Designing a minibinder against a DUF4488 domain-containing protein from Chitinophagaceae

Target sequence: MKSLITITIFCLFATIATAQKLTPNNLKVLEGAWVGTLTYLDYVSGKPFTMPANTTYQQSANNPNIYLRSIGYSTEPHANQKDSMIISCDGTMLDDYKIISKKQLANGILEIVSEKKGIDGNDNKPALMRRIFTITNNTFTNKKEVLFDGSDKWLLRHTYSFTKQ

Starting binder: MFEYRVEVRRKDGELHISVYVKRGGRWKRVLKRIFPESSIETVAEMLAGVDPKVAEAVLNSTDEPVRIKITAPPGRSPFWPLPLL

Predicted structure:
Amino acid sequence: MKSLITITIFCLFATIATAQKLTPNNLKVLEGAWVGTLTYLDYVSGKPFTMPANTTYQQSANNPNIYLRSIGYSTEPHANQKDSMIISCDGTMLDDYKIISKKQLANGILEIVSEKKGIDGNDNKPALMRRIFTITNNTFTNKKEVLFDGSDKWLLRHTYSFTKQ
Amino acid sequence: MFEYRVEVRRKDGELHISVYVKRGGRWKRVLKRIFPESSIETVAEMLAGVDPKVAEAVLNSTDEPVRIKITAPPGRSPFWPLPLL
């Protein structure tokens, strides 16, 4: 009885693992320049605040798993950042987040959900952090949500909402 | 005007930043971040745009906490970029 249950669980686990991988080509649609907004929950007022934002992605010529990224804020350039977005060799991670799902939705929409257990940067509390990318040829949304330990409700921390230039 | 207090220290090589806002005569912590040592220069560069004294405190941080008072208009925290790093 235990050996049959073990075989069934192992087969289900293997199926899930192979369906939850990201390739470098999955993200080529991000290459280029994007303009839009950042909306975040202001931690003092508790209310949403929206500001201009722009981002660029370029796949590294030296390593297809690496995308060079910039993010800019025209009204507050002191917050500008440049970094890399890295797909792990086995495709199971995007940076330090584990890929939970990759789905091709209706109308050519690619949705990528990834998660990380860690510490929420606003409250310094243990949380499950979730990133949701929603990408088309001309739109790109990046949401961050947090689920605190002991809570059953996700808190939306921020949304980037972009249109291709 | 809102009154903020920023507390900066380094503990076990990590940069600890806490932001408090004064409400009803009491200080309430509204942000807590812990950054790895590798991030200190990036954090200081970003915070120099908020207040140069805070950026200097980050660069020169030790295990003794430094507290810096800042005032800013109500509506949005001047430290909004910290959670994004």

All structures and binding outcomes here were predicted by computation, and none was measured.

1. The starting binder served as the template for M46I+L84R+L85F. Its helical residues Met46 and Leu84 lay against target His78 and His158, respectively, and its terminal Leu85 against target Gln81. Predicted binding was weaker, and the template was kept. All three new side chains only grazed the target, which suggested a looser fit, although no single replacement could be blamed.

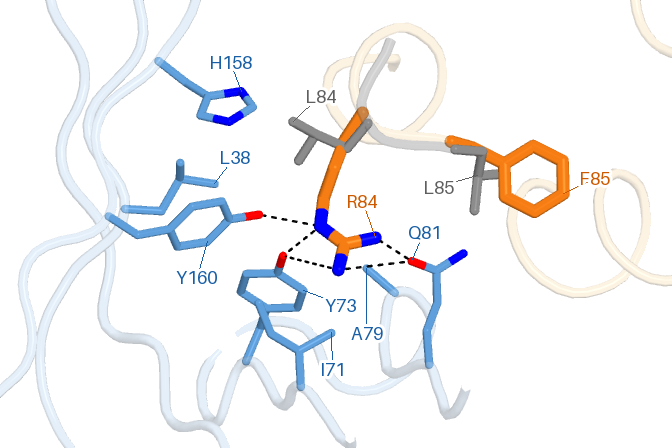
L84R and L85F, with old side chains in gray, new ones in orange and target residues, including Gln81, His158 and Tyr160, in blue. Only one of the repeated predictions is pictured each time, with dashes for its possible hydrogen bonds; some don't hold up in repeat predictions, and the text doesn't count them.

2. V30E changed a valine in the binder's third strand that rested on target Tyr43 and Val44. Computed binding went down. Glu30 still reached both residues, but hydrogen bonds from binder Arg23 and Ser77 to that target loop disappeared. A carboxylate was probably ill suited to this largely nonpolar patch.

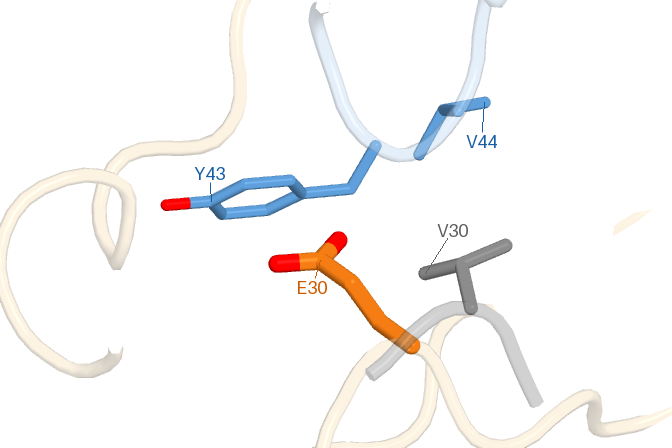
V30E beside target Tyr43 and Val44.

3. R76N shortened a binder loop arginine that hydrogen-bonded to target Tyr40, lay against Tyr40 and Phe49, and formed a salt bridge with target Glu76. The predicted effect was strongly negative. The variant could not be placed reliably on the target. Asparagine presumably lacked both the reach to cover the rings and the charge to pair with the glutamate.

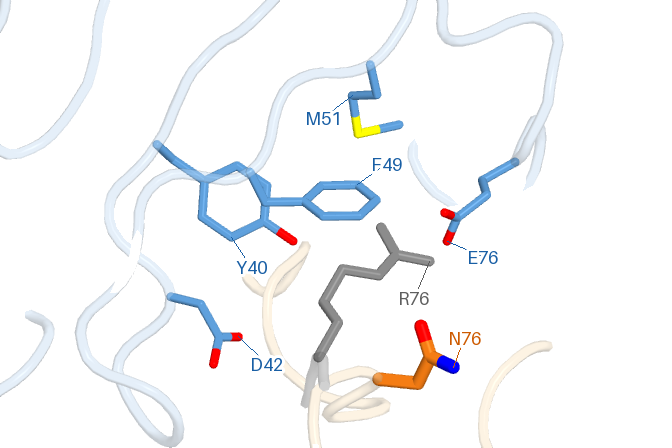
R76N laid onto the earlier design's pose, near target Tyr40, Phe49 and Glu76.

4. V30N+M46L+P83G altered three binder sites: Val30 on target Tyr43 and Val44, Met46 on target His78, and Pro83, in the third helix, on target Tyr43 and Asn122. This was a better predicted binder and became the template. Asn30 hydrogen-bonded to the backbone of target Tyr43, Leu46 met target Gln81, and the Gly83 backbone bonded to target Lys144. Binder Lys32 and Arg33 also gained contacts around target Ile119 and Asp120. The new polar bonds may have seated the binder better, but the contribution of each replacement was not separated.

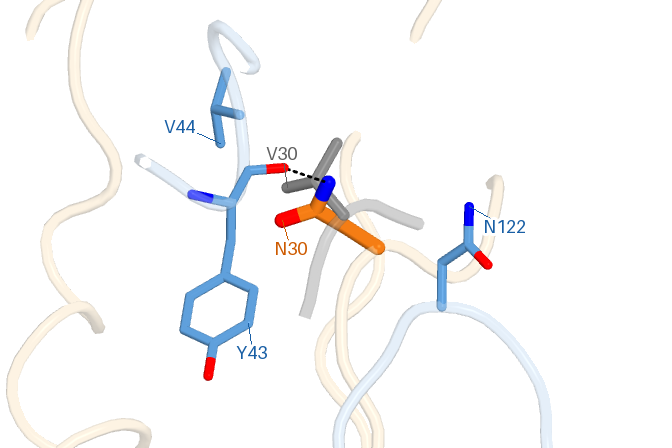
V30N with target Tyr43, Val44 and Asn122.

5. Next came N30M+R33G+L84F. Binder Asn30 had bonded to the backbone of target Tyr43, Arg33 to target Ile119 and Asp120, and the Leu84 backbone to target Arg131. The combination was predicted to diminish binding. Phe84 nestled among target Leu38, Tyr40, His158 and Tyr160, but Met30 offered only packing and Gly33 made no lasting contact. The added aromatic contact apparently did not repay the lost polar bonds.

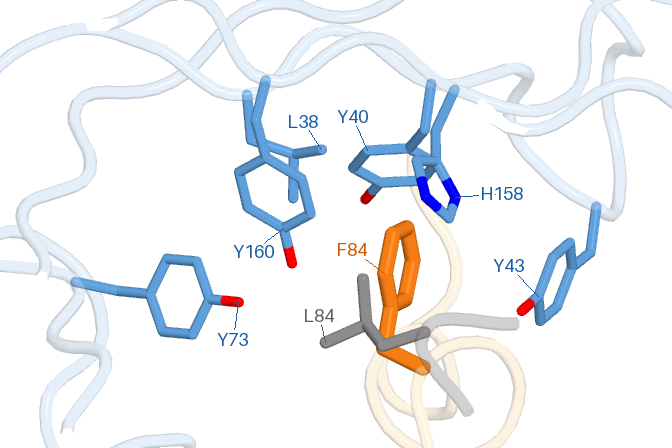
L84F among target Leu38, Tyr40, His158 and Tyr160.

6. W80Y exchanged the tryptophan of the binder's third helix, which sat among target Leu38, Tyr40, Met51, Tyr73, Glu76 and Ala79. Computed binding went down sharply. Tyr80 hydrogen-bonded to target Glu76 but no longer reached Leu38 or Tyr73, and binder Arg33 lost its hold elsewhere. This mostly hydrophobic pocket seemed to need the broad indole ring, since a smaller aromatic did not suffice.

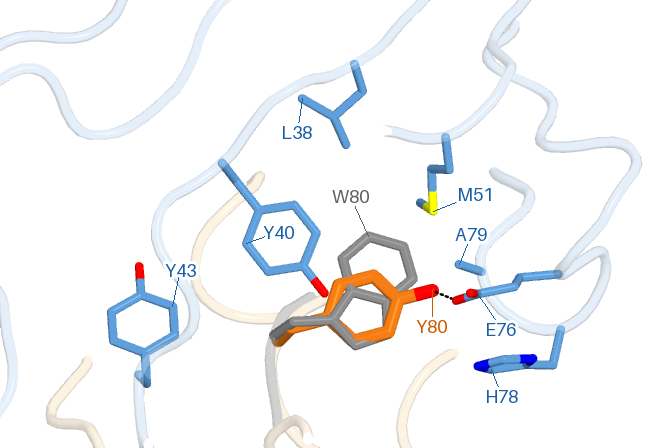
W80Y with target Leu38, Tyr40, Met51, Glu76 and Ala79.

7. N30T replaced only the binder asparagine that touched target Tyr43 and bonded to its backbone. The result was a poorer predicted binder. Thr30 kept the packing without the hydrogen bond, and binder Lys32 and Arg33 lost contacts with target Ile119. Threonine is also polar, but its short, branched side chain probably could not put a donor where asparagine's amide did.

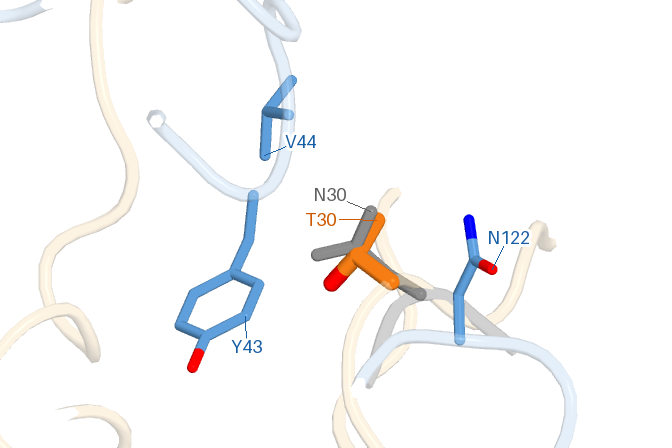
N30T near target Tyr43, Val44 and Asn122.

8. N30M+K32V changed two residues of the binder's third strand. Asn30 had bonded to target Tyr43, while Lys32 lay along target Ile119 and shared a backbone hydrogen bond with target Gly121. Predicted binding was much weaker. Val32 preserved the backbone bond but met target Asn124 in place of Ile119. Met30 again packed without hydrogen bonding, and binder Arg33 lost its bond to Ile119. Either replacement, or both, may have loosened the strand.

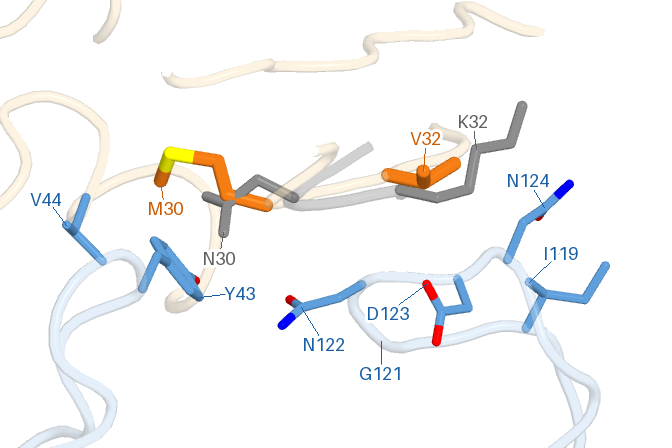
N30M and K32V with target Tyr43, Val44, Ile119, Gly121 and Asn124.

9. R33S removed a third-strand arginine that bonded to the backbone of target Ile119 and formed a salt bridge with target Asp120, though it also sat near the positive charge of target Lys144. The replacement was predicted to diminish binding greatly. Ser33 merely brushed target Gly121, binder Lys32 left Ile119, and binder Gly83 lost its bond to Lys144. Arginine's interactions appeared to outweigh any repulsion, and may have steadied the contacts around it.

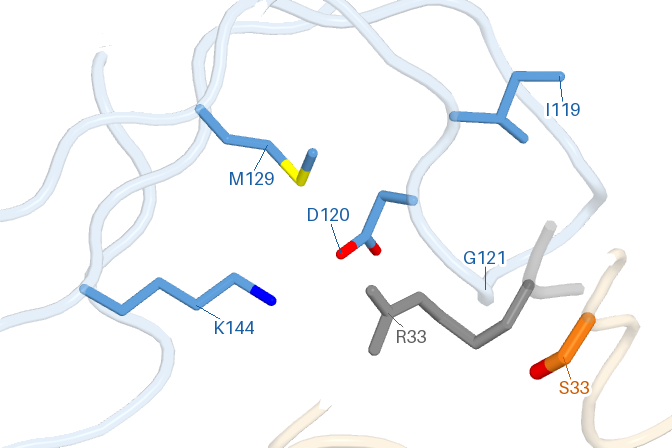
R33S near target Ile119, Asp120, Gly121 and Lys144.

10. P81S replaced a proline in the binder's third helix that only skimmed target Ala79. The predicted effect was negative. Ser81 made the same faint contact, so local packing did not explain the result. Farther away, the backbone of binder Lys32 switched partners from target Gly121 to Asn122. Proline's rigidity may have helped position the binder.

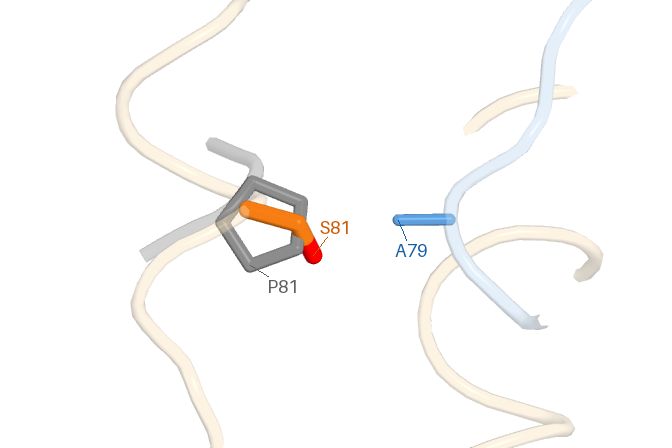
P81S beside target Ala79.

11. L31A+W80R changed binder Leu31, which leaned on target Tyr43 from the third strand, and Trp80, in the pocket around target Tyr40 and Met51. This was a far poorer predicted binder. No trustworthy arrangement of the complex emerged. Putting a charge in a hydrophobic pocket and trimming the leucine were both plausible causes, and this step could not distinguish them.

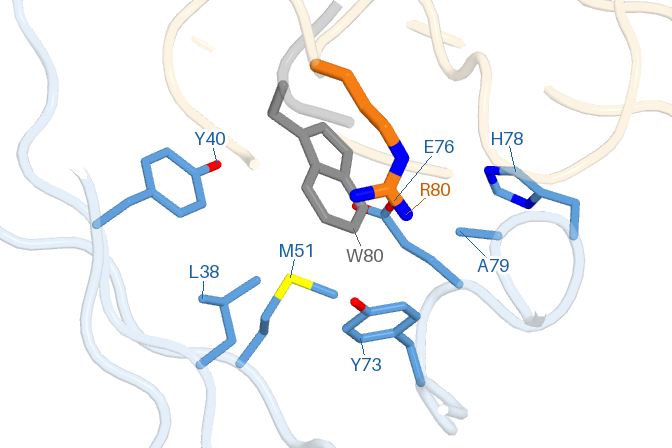
W80R with target Leu38, Tyr40, Met51, Tyr73 and Glu76.

12. F2L+K69R involved binder Phe2, which touched target Val44 from the first strand, and Lys69, a fourth-strand residue with no stable target contact. Computed binding went down, leaving the design from step 4 as the template. Leu2 scarcely reached Val44, and Arg69 found no steady partner. Reduced packing offered a possible explanation, though an indirect effect of K69R was not excluded.

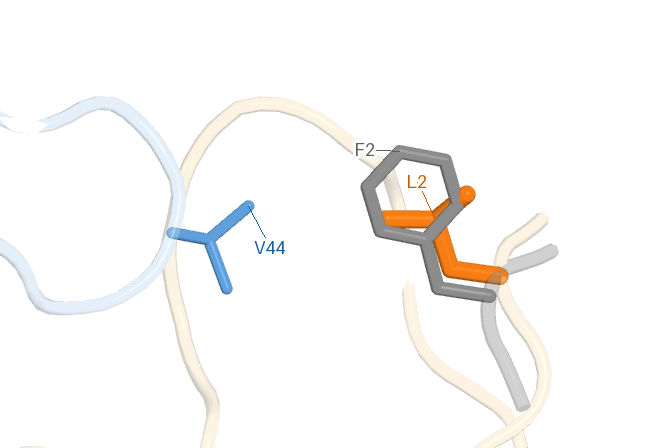
F2L beside target Val44.

13. R29Q replaced an arginine in the binder's third strand that made only glancing contact with target Asn122, Asp123 and Asn124. It was predicted to boost binding and was carried into the template. Gln29 hydrogen-bonded to the backbone of Asn122 and to Asn124. Its shorter side chain, with an amide able to both donate and accept hydrogen bonds, probably matched this polar loop better.

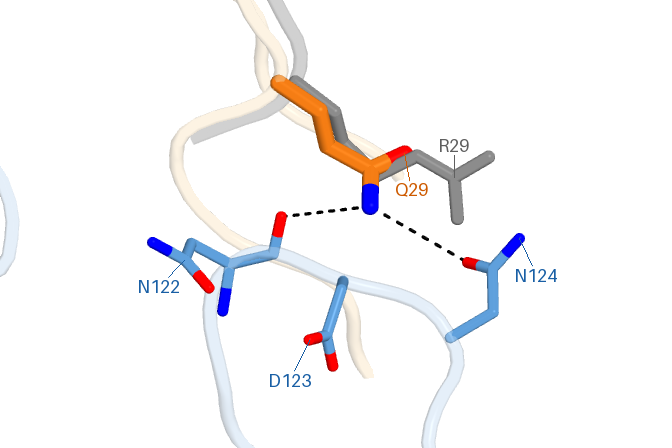
R29Q with target Asn122, Asp123 and Asn124.

14. N30Y+L31F put aromatic rings where binder Asn30 had bonded to the backbone of target Tyr43 and Leu31 had rested against that same residue. Predicted binding was far weaker. Tyr30 lay on target Val44 without the hydrogen bond, and Phe31 only grazed target Asn122. Binder Phe2 and Tyr4 came away from Val44, and Gln29 lost its bond to target Asn124. Together, the bulky rings may have crowded a closely fitted region.

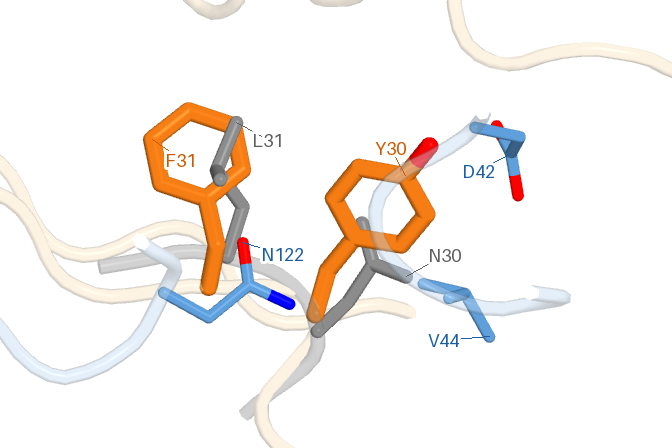
N30Y+L31F near target Asp42, Val44 and Asn122, with the old binder laid onto the new pose.

15. F2L+S39E changed binder Phe2, still against target Val44, and Ser39, a first-helix residue with no persistent target contact. Computed binding went up, and both replacements entered the template. Glu39 formed a salt bridge with target Lys116 despite the nearby negative charge of target Asp96, and binder Leu46 gained contact with target Ala79. Leu2 again hardly reached Val44. Because F2L had accompanied a loss in step 12, the salt bridge was the likelier source of the gain, but S39E was never tried alone.

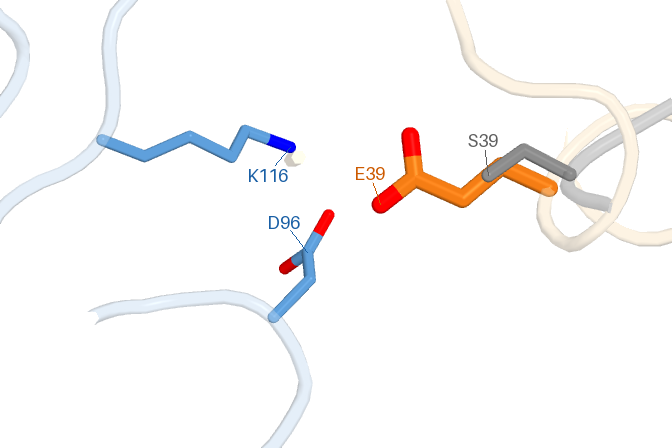
S39E with target Asp96 and Lys116.

16. L31E placed an acid where binder Leu31 had lain against target Tyr43. The predicted effect was large and negative, so the template stayed. Glu31 still touched Tyr43, but the binder shifted, Gln29 lost its bonds to target Asn122 and Asn124, and Lys32 left target Ile119. The cost of shielding a charge from water beside an aromatic ring may have driven the movement.

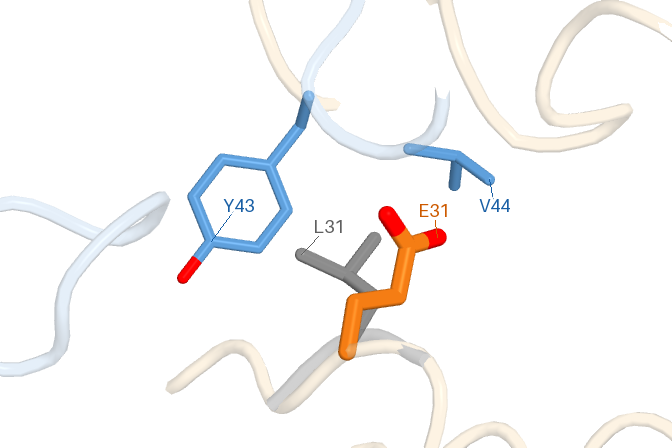
L31E near target Tyr43 and Val44, with the old binder laid onto the new pose.

The best design came from step 15 and carried F2L+R29Q+V30N+S39E+M46L+P83G. It was a far better predicted binder than the start, and its interface was modelled with confidence.

Final binder: MLEYRVEVRRKDGELHISVYVKRGGRWKQNLKRIFPESEIETVAELLAGVDPKVAEAVLNSTDEPVRIKITAPPGRSPFWPLGLL

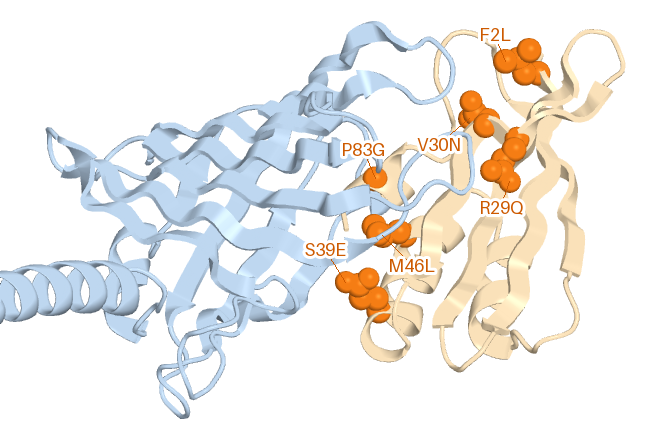
The final complex, with the target in pale blue, the binder in pale orange and side chains that differ from the start as orange spheres.

The predictions favored a binder with tryptophan at 80, filling the pocket lined by target Leu38, Tyr40, Met51 and Tyr73, and arginine at 76, spanning target Tyr40, Phe49 and Glu76. Along the binder's third strand, they favored the amides Gln29 and Asn30 for bonding to the target backbone, nonpolar Leu31 against target Tyr43, and the long side chains of Lys32 and Arg33 at target Ile119 and Asp120. The support for binder Lys32 came only from a combined replacement, as did that for Leu46, Gly83 and an acid at 39 facing target Lys116.

On the binder, the predictions argued against acids at 30 or 31, short side chains at 33 or 76, a smaller ring at 80 and serine in place of Pro81. Paired aromatics at 30 and 31 were also disfavored, as was every variant that gave up the Asn30 hydrogen bond for packing alone.